# Substitutions in a nanobody against a Ferrimonas nuclear transport factor 2 family protein

The most distinctive residue of this site was a helical histidine, around which the nanobody gathered its CDR1 and CDR2 loops. It belonged to the target, a nuclear transport factor 2 family protein from Ferrimonas. All structures and binding effects described here were predicted by computation, and none should be taken as an experimental result.

Target sequence: MSPTPQVAHVDPAALLLRRFVALYQQLDHGQLHRLGEVYHPQISFIDPLHRVEGLPALTHYFDGLYRRLKQCRVQIHDQLVQGDQAALYWTMEFNHPSLNHGDTVRLEGHSHLKFGALIHYHRDYFDAGQMLYEQLPLLGSVIRRVKLRVAP

Starting nanobody sequence: EVQLLESGGGEVQPGGSLRLSCAASGFTFSDNYMSWYRQAPGKQREWVSTISPDGSTSYAESVKGRFTISRDNAKNTLYLQMSSLRAEDTAVYYCATYIPDSPGPFSPYGKDYWGQGTLVTVKP

Predicted starting complex, target first:
Amino acid sequence: MSPTPQVAHVDPAALLLRRFVALYQQLDHGQLHRLGEVYHPQISFIDPLHRVEGLPALTHYFDGLYRRLKQCRVQIHDQLVQGDQAALYWTMEFNHPSLNHGDTVRLEGHSHLKFGALIHYHRDYFDAGQMLYEQLPLLGSVIRRVKLRVAP
Amino acid sequence: EVQLLESGGGEVQPGGSLRLSCAASGFTFSDNYMSWYRQAPGKQREWVSTISPDGSTSYAESVKGRFTISRDNAKNTLYLQMSSLRAEDTAVYYCATYIPDSPGPFSPYGKDYWGQGTLVTVKP
Repeated sequence: MSPTPQVAHVDPAALLLRRFVALYQQLDHGQLHRLGEVYHPQISFIDPLHRVEGLPALTHYFDGLYRRLKQCRVQIHDQLVQGDQAALYWTMEFNHPSLNHGDTVRLEGHSHLKFGALIHYHRDYFDAGQMLYEQLPLLGSVIRRVKLRVAP
Repeated sequence: EVQLLESGGGEVQPGGSLRLSCAASGFTFSDNYMSWYRQAPGKQREWVSTISPDGSTSYAESVKGRFTISRDNAKNTLYLQMSSLRAEDTAVYYCATYIPDSPGPFSPYGKDYWGQGTLVTVKP
């Protein structure tokens, strides 16, 4: 049996996770209109910086994060699935002109998903110190708050 | 003040068509992702379709090929063209958006806005 599900229509959870992995590995500013394909309208999304509730808010949040990224790639290389939950382990590589002299920035993390027919809980875990050293746009809301405080 | 006003709902026979409109005001319509959702009696609200500021679209699998989302930024109006309607499409349809508290793409704070909804009934 192939480790990649060929008969996803037999297992709805496997189908959902396959769609999620495919979308997330191609996620960039141009794909954010597709989040409803995998996320429940009342999705609860959490990362080290913010808690975001609802699909419209999540779309806006990701729009802000991905707008400035160049050459963003997400590779999901391991997953553990049990019942209606999953853990996905990933590497994110991207370029930003103001970071690492324009060279590729690499961030490792993992996601905890809870789902039914769609994903209703998604929590990202990553090393915030690694992100701060490289000043990634994922800290954009914090950076923007600082910039707003120093502006007139 | 932000307002979203849906219209165009009604009763139709299976296989019929309807066009829904959502008139928007109180925010910069052209900058925002706009979405349609629906809620059938006794069910949770479900996502139907989203259109980006630049016009890119996506659809729930249950409506793909039958519904078309569009926007007219000059008229601040969102549309949903529905065709080949089925009984399971019976629902109250809502347009929705998220508007940040402050300008800029990195503001995580803001509020969801939803219209009052328009009822679509597909009769047997």

Residues are numbered sequentially along each chain, without an antibody numbering scheme. That histidine, target His33, met binder Tyr33, Thr50, Ser56 and Ser58, and formed a hydrogen bond with the backbone of binder Thr57. The nanobody's framework joined in through Tyr37, Gln44 and Trp47, while CDR3 lay across the target helix bearing Pro56 and His60 and reached toward His50. Each round tested a substitution against the baseline, meaning the best design up to that point.

## Round 1: tyrosine 33 to leucine

The first substitution was tyrosine 33 to leucine, and predicted binding worsened sharply. In CDR1, the tyrosine had rested against target Leu32, His33, Thr59 and Asp63, with a hydrogen bond to Asp63. The leucine variant could not be placed reliably on the target. Leucine is shorter and has neither a ring nor a hydroxyl, so it probably gave up both packing and the polar link. Tyr33 stayed.

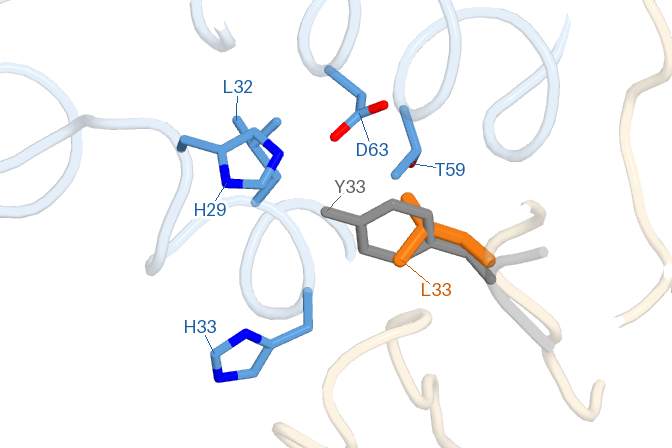
Tyrosine 33 to leucine, with the old side chain in gray, the new one in orange, and target His29, Leu32, His33, Thr59 and Asp63 in blue. These views use one predicted model apiece and draw its polar contacts as dashes; the text goes by what most predictions agree on, which may be fewer bonds.

## Round 2: tyrosine 98 to isoleucine

Changing tyrosine 98 to isoleucine severely compromised predicted affinity. This CDR3 tyrosine had lain along target Pro56, Ala57 and His60, and without it no dependable binding pose emerged. Isoleucine is hydrophobic but branches close to the backbone, a shape that may have fitted this helix face poorly. The baseline was unchanged.

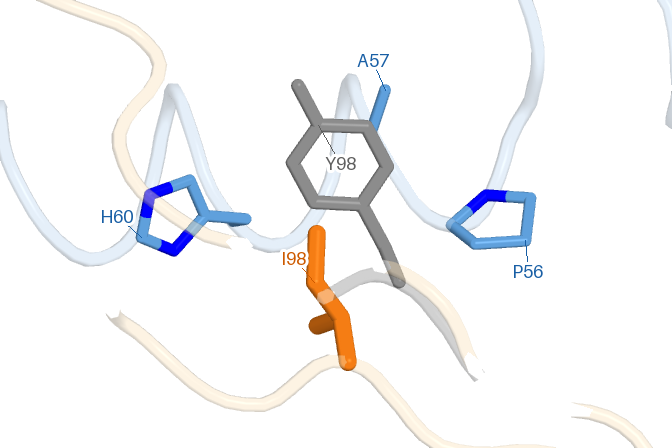
Tyrosine 98 to isoleucine, beside target Pro56, Ala57 and His60.

## Round 3: threonine 50 to leucine

Modelled with the target, the threonine 50 to leucine variant appeared to be a far weaker binder. The small CDR2 threonine had sat against target His33, whereas the variant's position on the target was uncertain. A longer side chain may have crowded a histidine that was already closely surrounded. Thr50 was retained.

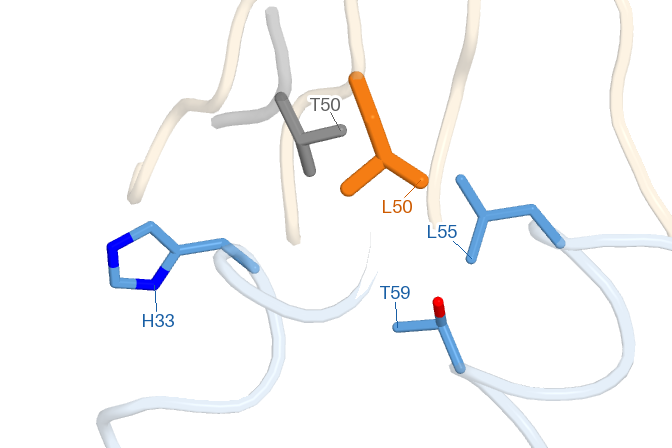
Threonine 50 to leucine, with target His33, Leu55 and Thr59.

## Round 4: tyrosine 33 to lysine

Next came tyrosine 33 to lysine, for which computed binding fell steeply. In principle, lysine could have replaced the tyrosine's hydrogen bond to target Asp63 with a salt bridge, but no trustworthy complex formed. Taken with the leucine result, this suggested that neither charge nor hydrophobicity alone could stand in for a broad ring with a polar tip. The substitution was dropped.

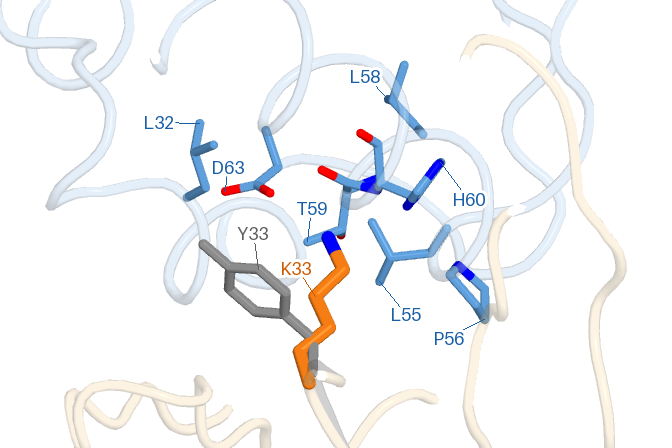
Tyrosine 33 to lysine, laid onto the earlier design's pose near target Leu32, Thr59, His60 and Asp63.

## Round 5: tyrosine 98 to methionine

The tyrosine 98 to methionine substitution greatly reduced expected affinity. The ring's contacts with target Pro56, Ala57 and His60 gave way to an arrangement too uncertain to interpret. Methionine is flexible and unbranched, so branching alone could not explain the losses at this position; the missing flat ring was a likelier common cause. The starting design remained the baseline.

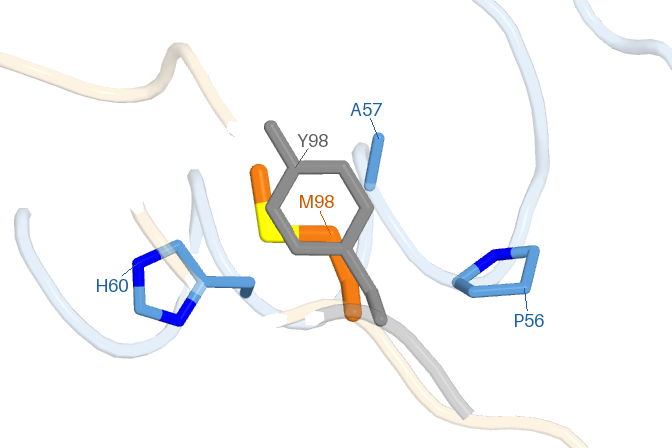
Tyrosine 98 to methionine, facing target Pro56, Ala57 and His60.

## Round 6: tyrosine 98 to phenylalanine

In the modelled complex, the tyrosine 98 to phenylalanine variant looked like a stronger binder. Phenylalanine kept the contacts with target Pro56, Ala57 and His60, and farther along CDR3, binder Pro108 gained one with target Val52. The tyrosine hydroxyl had shown no hydrogen bond to the target, so removing it may have avoided the cost of burying a polar group while preserving the ring. Phe98 was carried into the new baseline.

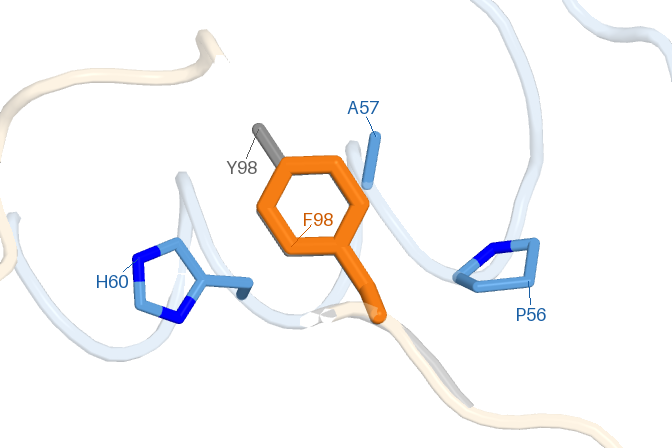
Tyrosine 98 to phenylalanine, alongside target Pro56, Ala57 and His60.

## Round 7: serine 58 to tryptophan

This round examined serine 58 to tryptophan, and predicted binding became much worse. The CDR2 serine had nestled against target His33 and Arg34 while hydrogen bonding to Glu37. With tryptophan, the nanobody found no convincing placement. The large indole probably could neither fit that polar space nor reproduce the serine's hydrogen bond. Ser58 stayed.

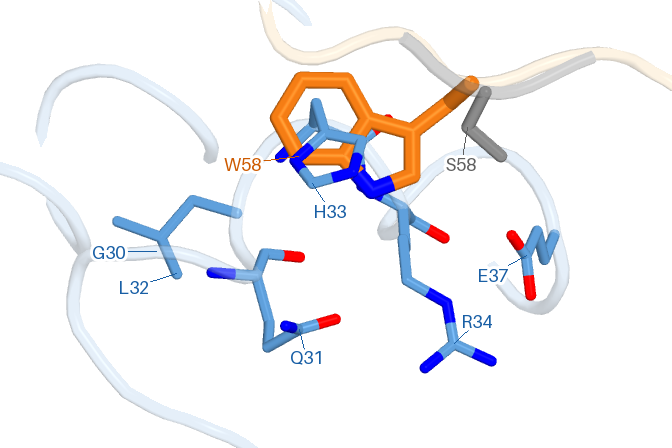
Serine 58 to tryptophan, superimposed on the earlier design's pose near target His33, Arg34 and Glu37.

## Round 8: phenylalanine 98 to leucine

Changing phenylalanine 98 to leucine cost a great deal of predicted affinity. Where the ring had covered target Pro56, Ala57 and His60, leucine left the docking unresolved. Isoleucine, methionine and leucine had now all fared badly here, which pointed to a need for an aromatic face, the kind of surface that often sits well on proline and histidine rings. Phe98 was kept.

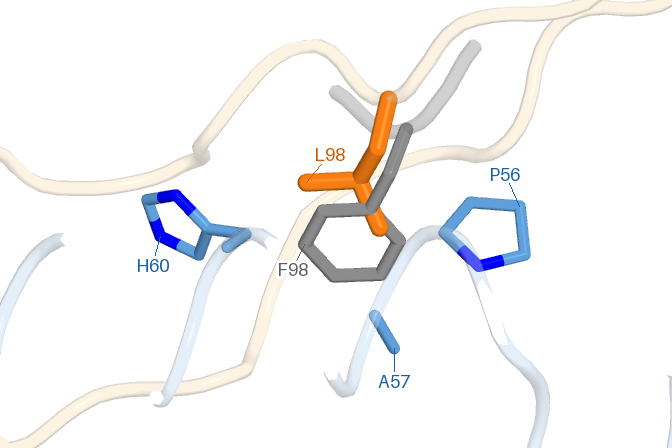
Phenylalanine 98 to leucine, next to target Pro56, Ala57 and His60.

## Round 9: serine 52 to arginine

The serine 52 to arginine variant was modelled as a far weaker binder. This CDR2 serine had only grazed target His33, yet the variant had no well-defined pose. So slight a contact did not explain the loss. Arginine may have been too bulky, or the serine may have helped to shape its own loop. The baseline stood.

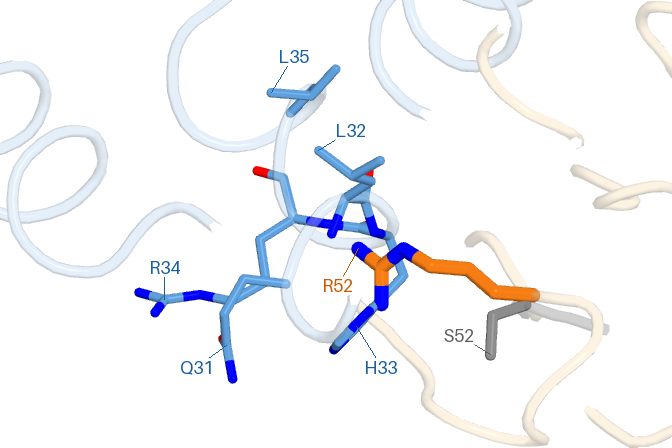
Serine 52 to arginine, laid onto the earlier design's pose beside target Leu32, His33 and Arg34.

## Round 10: serine 52 to asparagine

With serine 52 to asparagine, computed binding worsened greatly. The serine's glancing contact with target His33 was again replaced by an unreliable complex. Because asparagine is neutral and only modestly larger, arginine's charge was unlikely to be the whole story. Tight space or a role in loop shape would fit both results. Ser52 remained.

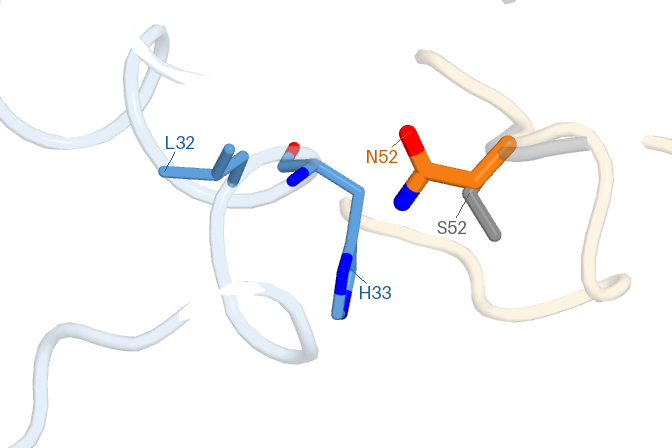
Serine 52 to asparagine, superimposed on the earlier design's pose with target Leu32 and His33.

## Round 11: threonine 50 to leucine

The threonine 50 to leucine substitution, now made on the baseline containing Phe98, heavily compromised predicted affinity. Threonine had still touched target His33, and leucine again yielded no credible pose. The gain in CDR3 evidently did not offset what may have been local crowding in CDR2. Thr50 stayed in place.

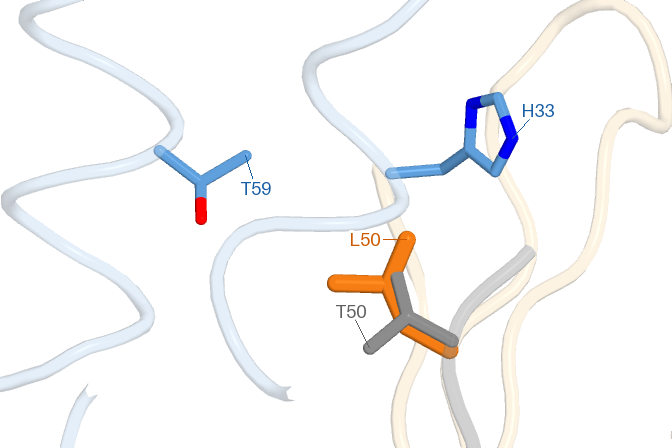
Threonine 50 to leucine, near target His33 and Thr59.

## Round 12: serine 56 to arginine

Modelled against the target, the serine 56 to arginine variant seemed a stronger binder. The CDR2 serine had contacted only target His33. Arginine kept that contact and extended to target Gly30, lying against it and hydrogen bonding to its backbone. The benefit probably came from reach, since arginine's long chain can deliver hydrogen bond donors to exposed carbonyls in a loop. Arg56 joined Phe98 in the baseline.

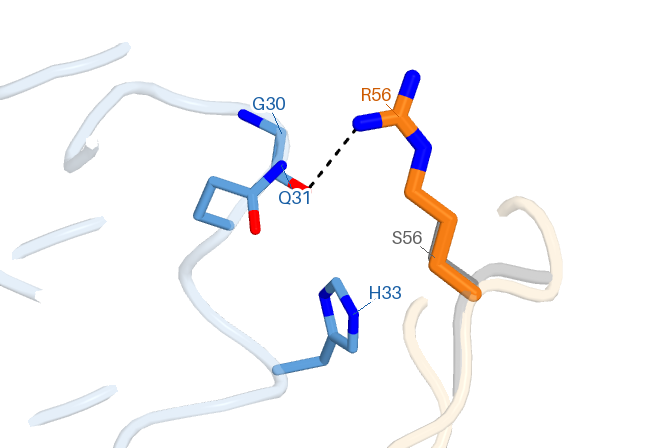
Serine 56 to arginine, with target Gly30, Gln31 and His33.

## Round 13: aspartate 112 to threonine

The substitution here was aspartate 112 to threonine, and predicted binding improved. Both side chains at this CDR3 position touched target Pro56, so the contacts alone did not account for the gain. A neutral residue with a methyl group may simply have suited the nonpolar proline ring better than a carboxylate did. Thr112 was carried forward.

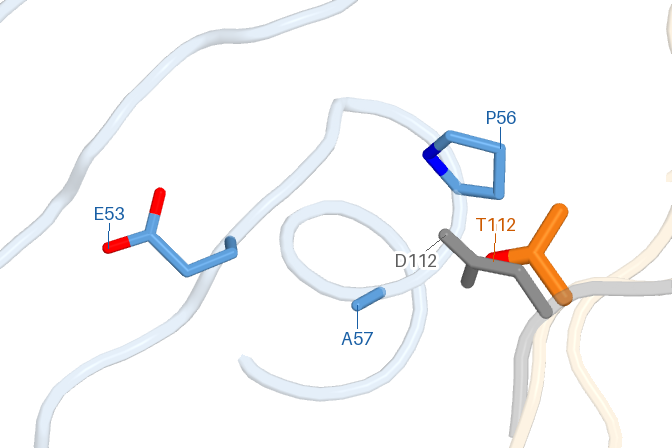
Aspartate 112 to threonine, near target Glu53, Pro56 and Ala57.

## Round 14: proline 108 to leucine

Changing proline 108 to leucine left predicted affinity about the same. The CDR3 proline had met target His50, Val52 and Tyr61, and leucine kept all but Val52. Nearby, the backbone of binder Ser107 gained a hydrogen bond to target His60, while binder Phe106 lost its contact with target Leu65 and binder Tyr109 lost its contact with target His50. These changes may have roughly cancelled. The baseline kept Pro108.

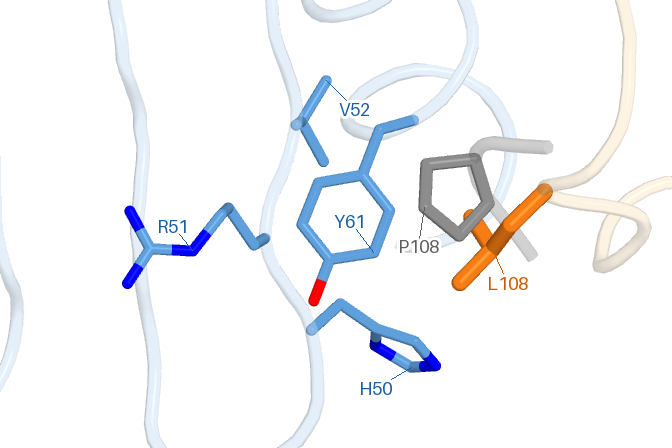
Proline 108 to leucine, beside target His50, Arg51, Val52 and Tyr61.

## Round 15: tyrosine 109 to threonine

As modelled, the tyrosine 109 to threonine variant was much the same binder as the baseline. The CDR3 tyrosine had leaned on target His50, whereas threonine made no consistent contact with the target. That packing apparently contributed little, a reminder that an aromatic residue at an interface is not always an anchor. The substitution was not adopted.

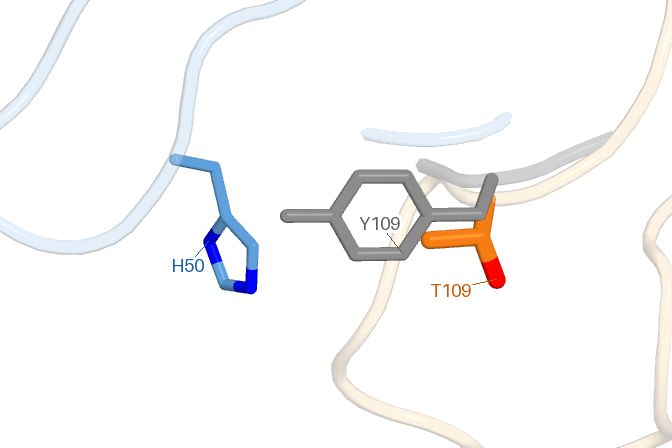
Tyrosine 109 to threonine, with target His50.

## Round 16: serine 107 to glutamine

For serine 107 to glutamine, predicted binding held about level. This CDR3 serine had only brushed target His50, His60 and Tyr61, and the longer glutamine found no lasting partner. There was presumably little to lose, and nothing was gained. Ser107 was retained.

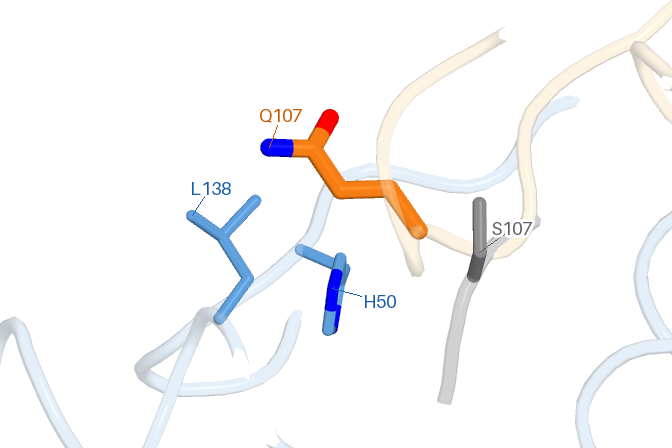
Serine 107 to glutamine, with target His50 and Leu138.

## The final design: Arg56, Phe98 and Thr112

The best design overall was the baseline set in round 13, combining tyrosine 98 to phenylalanine, serine 56 to arginine and aspartate 112 to threonine. It was predicted to bind far better than the starting nanobody, and its interface was modelled with confidence. In that complex, binder Arg56 hydrogen bonded to the backbone of target His29 as well as Gly30.

Final nanobody sequence: EVQLLESGGGEVQPGGSLRLSCAASGFTFSDNYMSWYRQAPGKQREWVSTISPDGRTSYAESVKGRFTISRDNAKNTLYLQMSSLRAEDTAVYYCATFIPDSPGPFSPYGKTYWGQGTLVTVKP

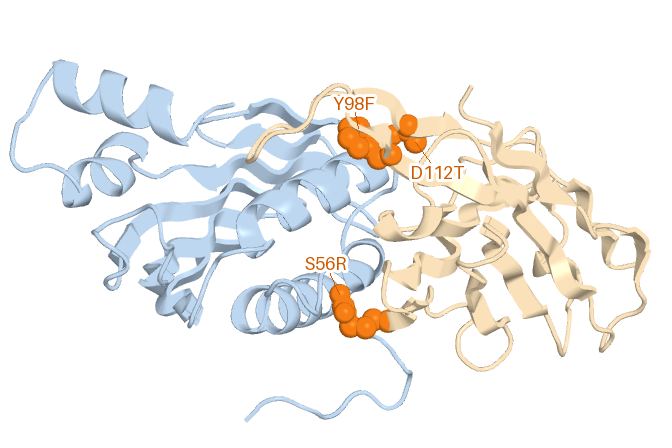
The whole final complex, with the target in pale blue, the binder in pale orange and the side chains that differ from the start as orange spheres.

## What this target wanted from a binder

The predictions favored aromatic anchors at binder positions 33 and 98. Position 33 did best with tyrosine, which combined broad packing with a hydrogen bond to target Asp63. Position 98 needed a ring over target Pro56, Ala57 and His60, preferably phenylalanine. Every nonaromatic replacement tried at either position was strongly disfavored.

Around target His33, the predictions favored keeping binder Thr50, Ser52 and Ser58 small and polar, and avoiding added bulk. Binder position 56 was the exception, where arginine could reach the target's loop backbone. Beside target Pro56, neutral threonine was preferred to aspartate at binder position 112.

Binder positions 107 to 109 tolerated the substitutions tried without rewarding them. The framework contacts through Tyr37, Gln44 and Trp47 largely persisted, but those residues were never varied, so their importance remained untested.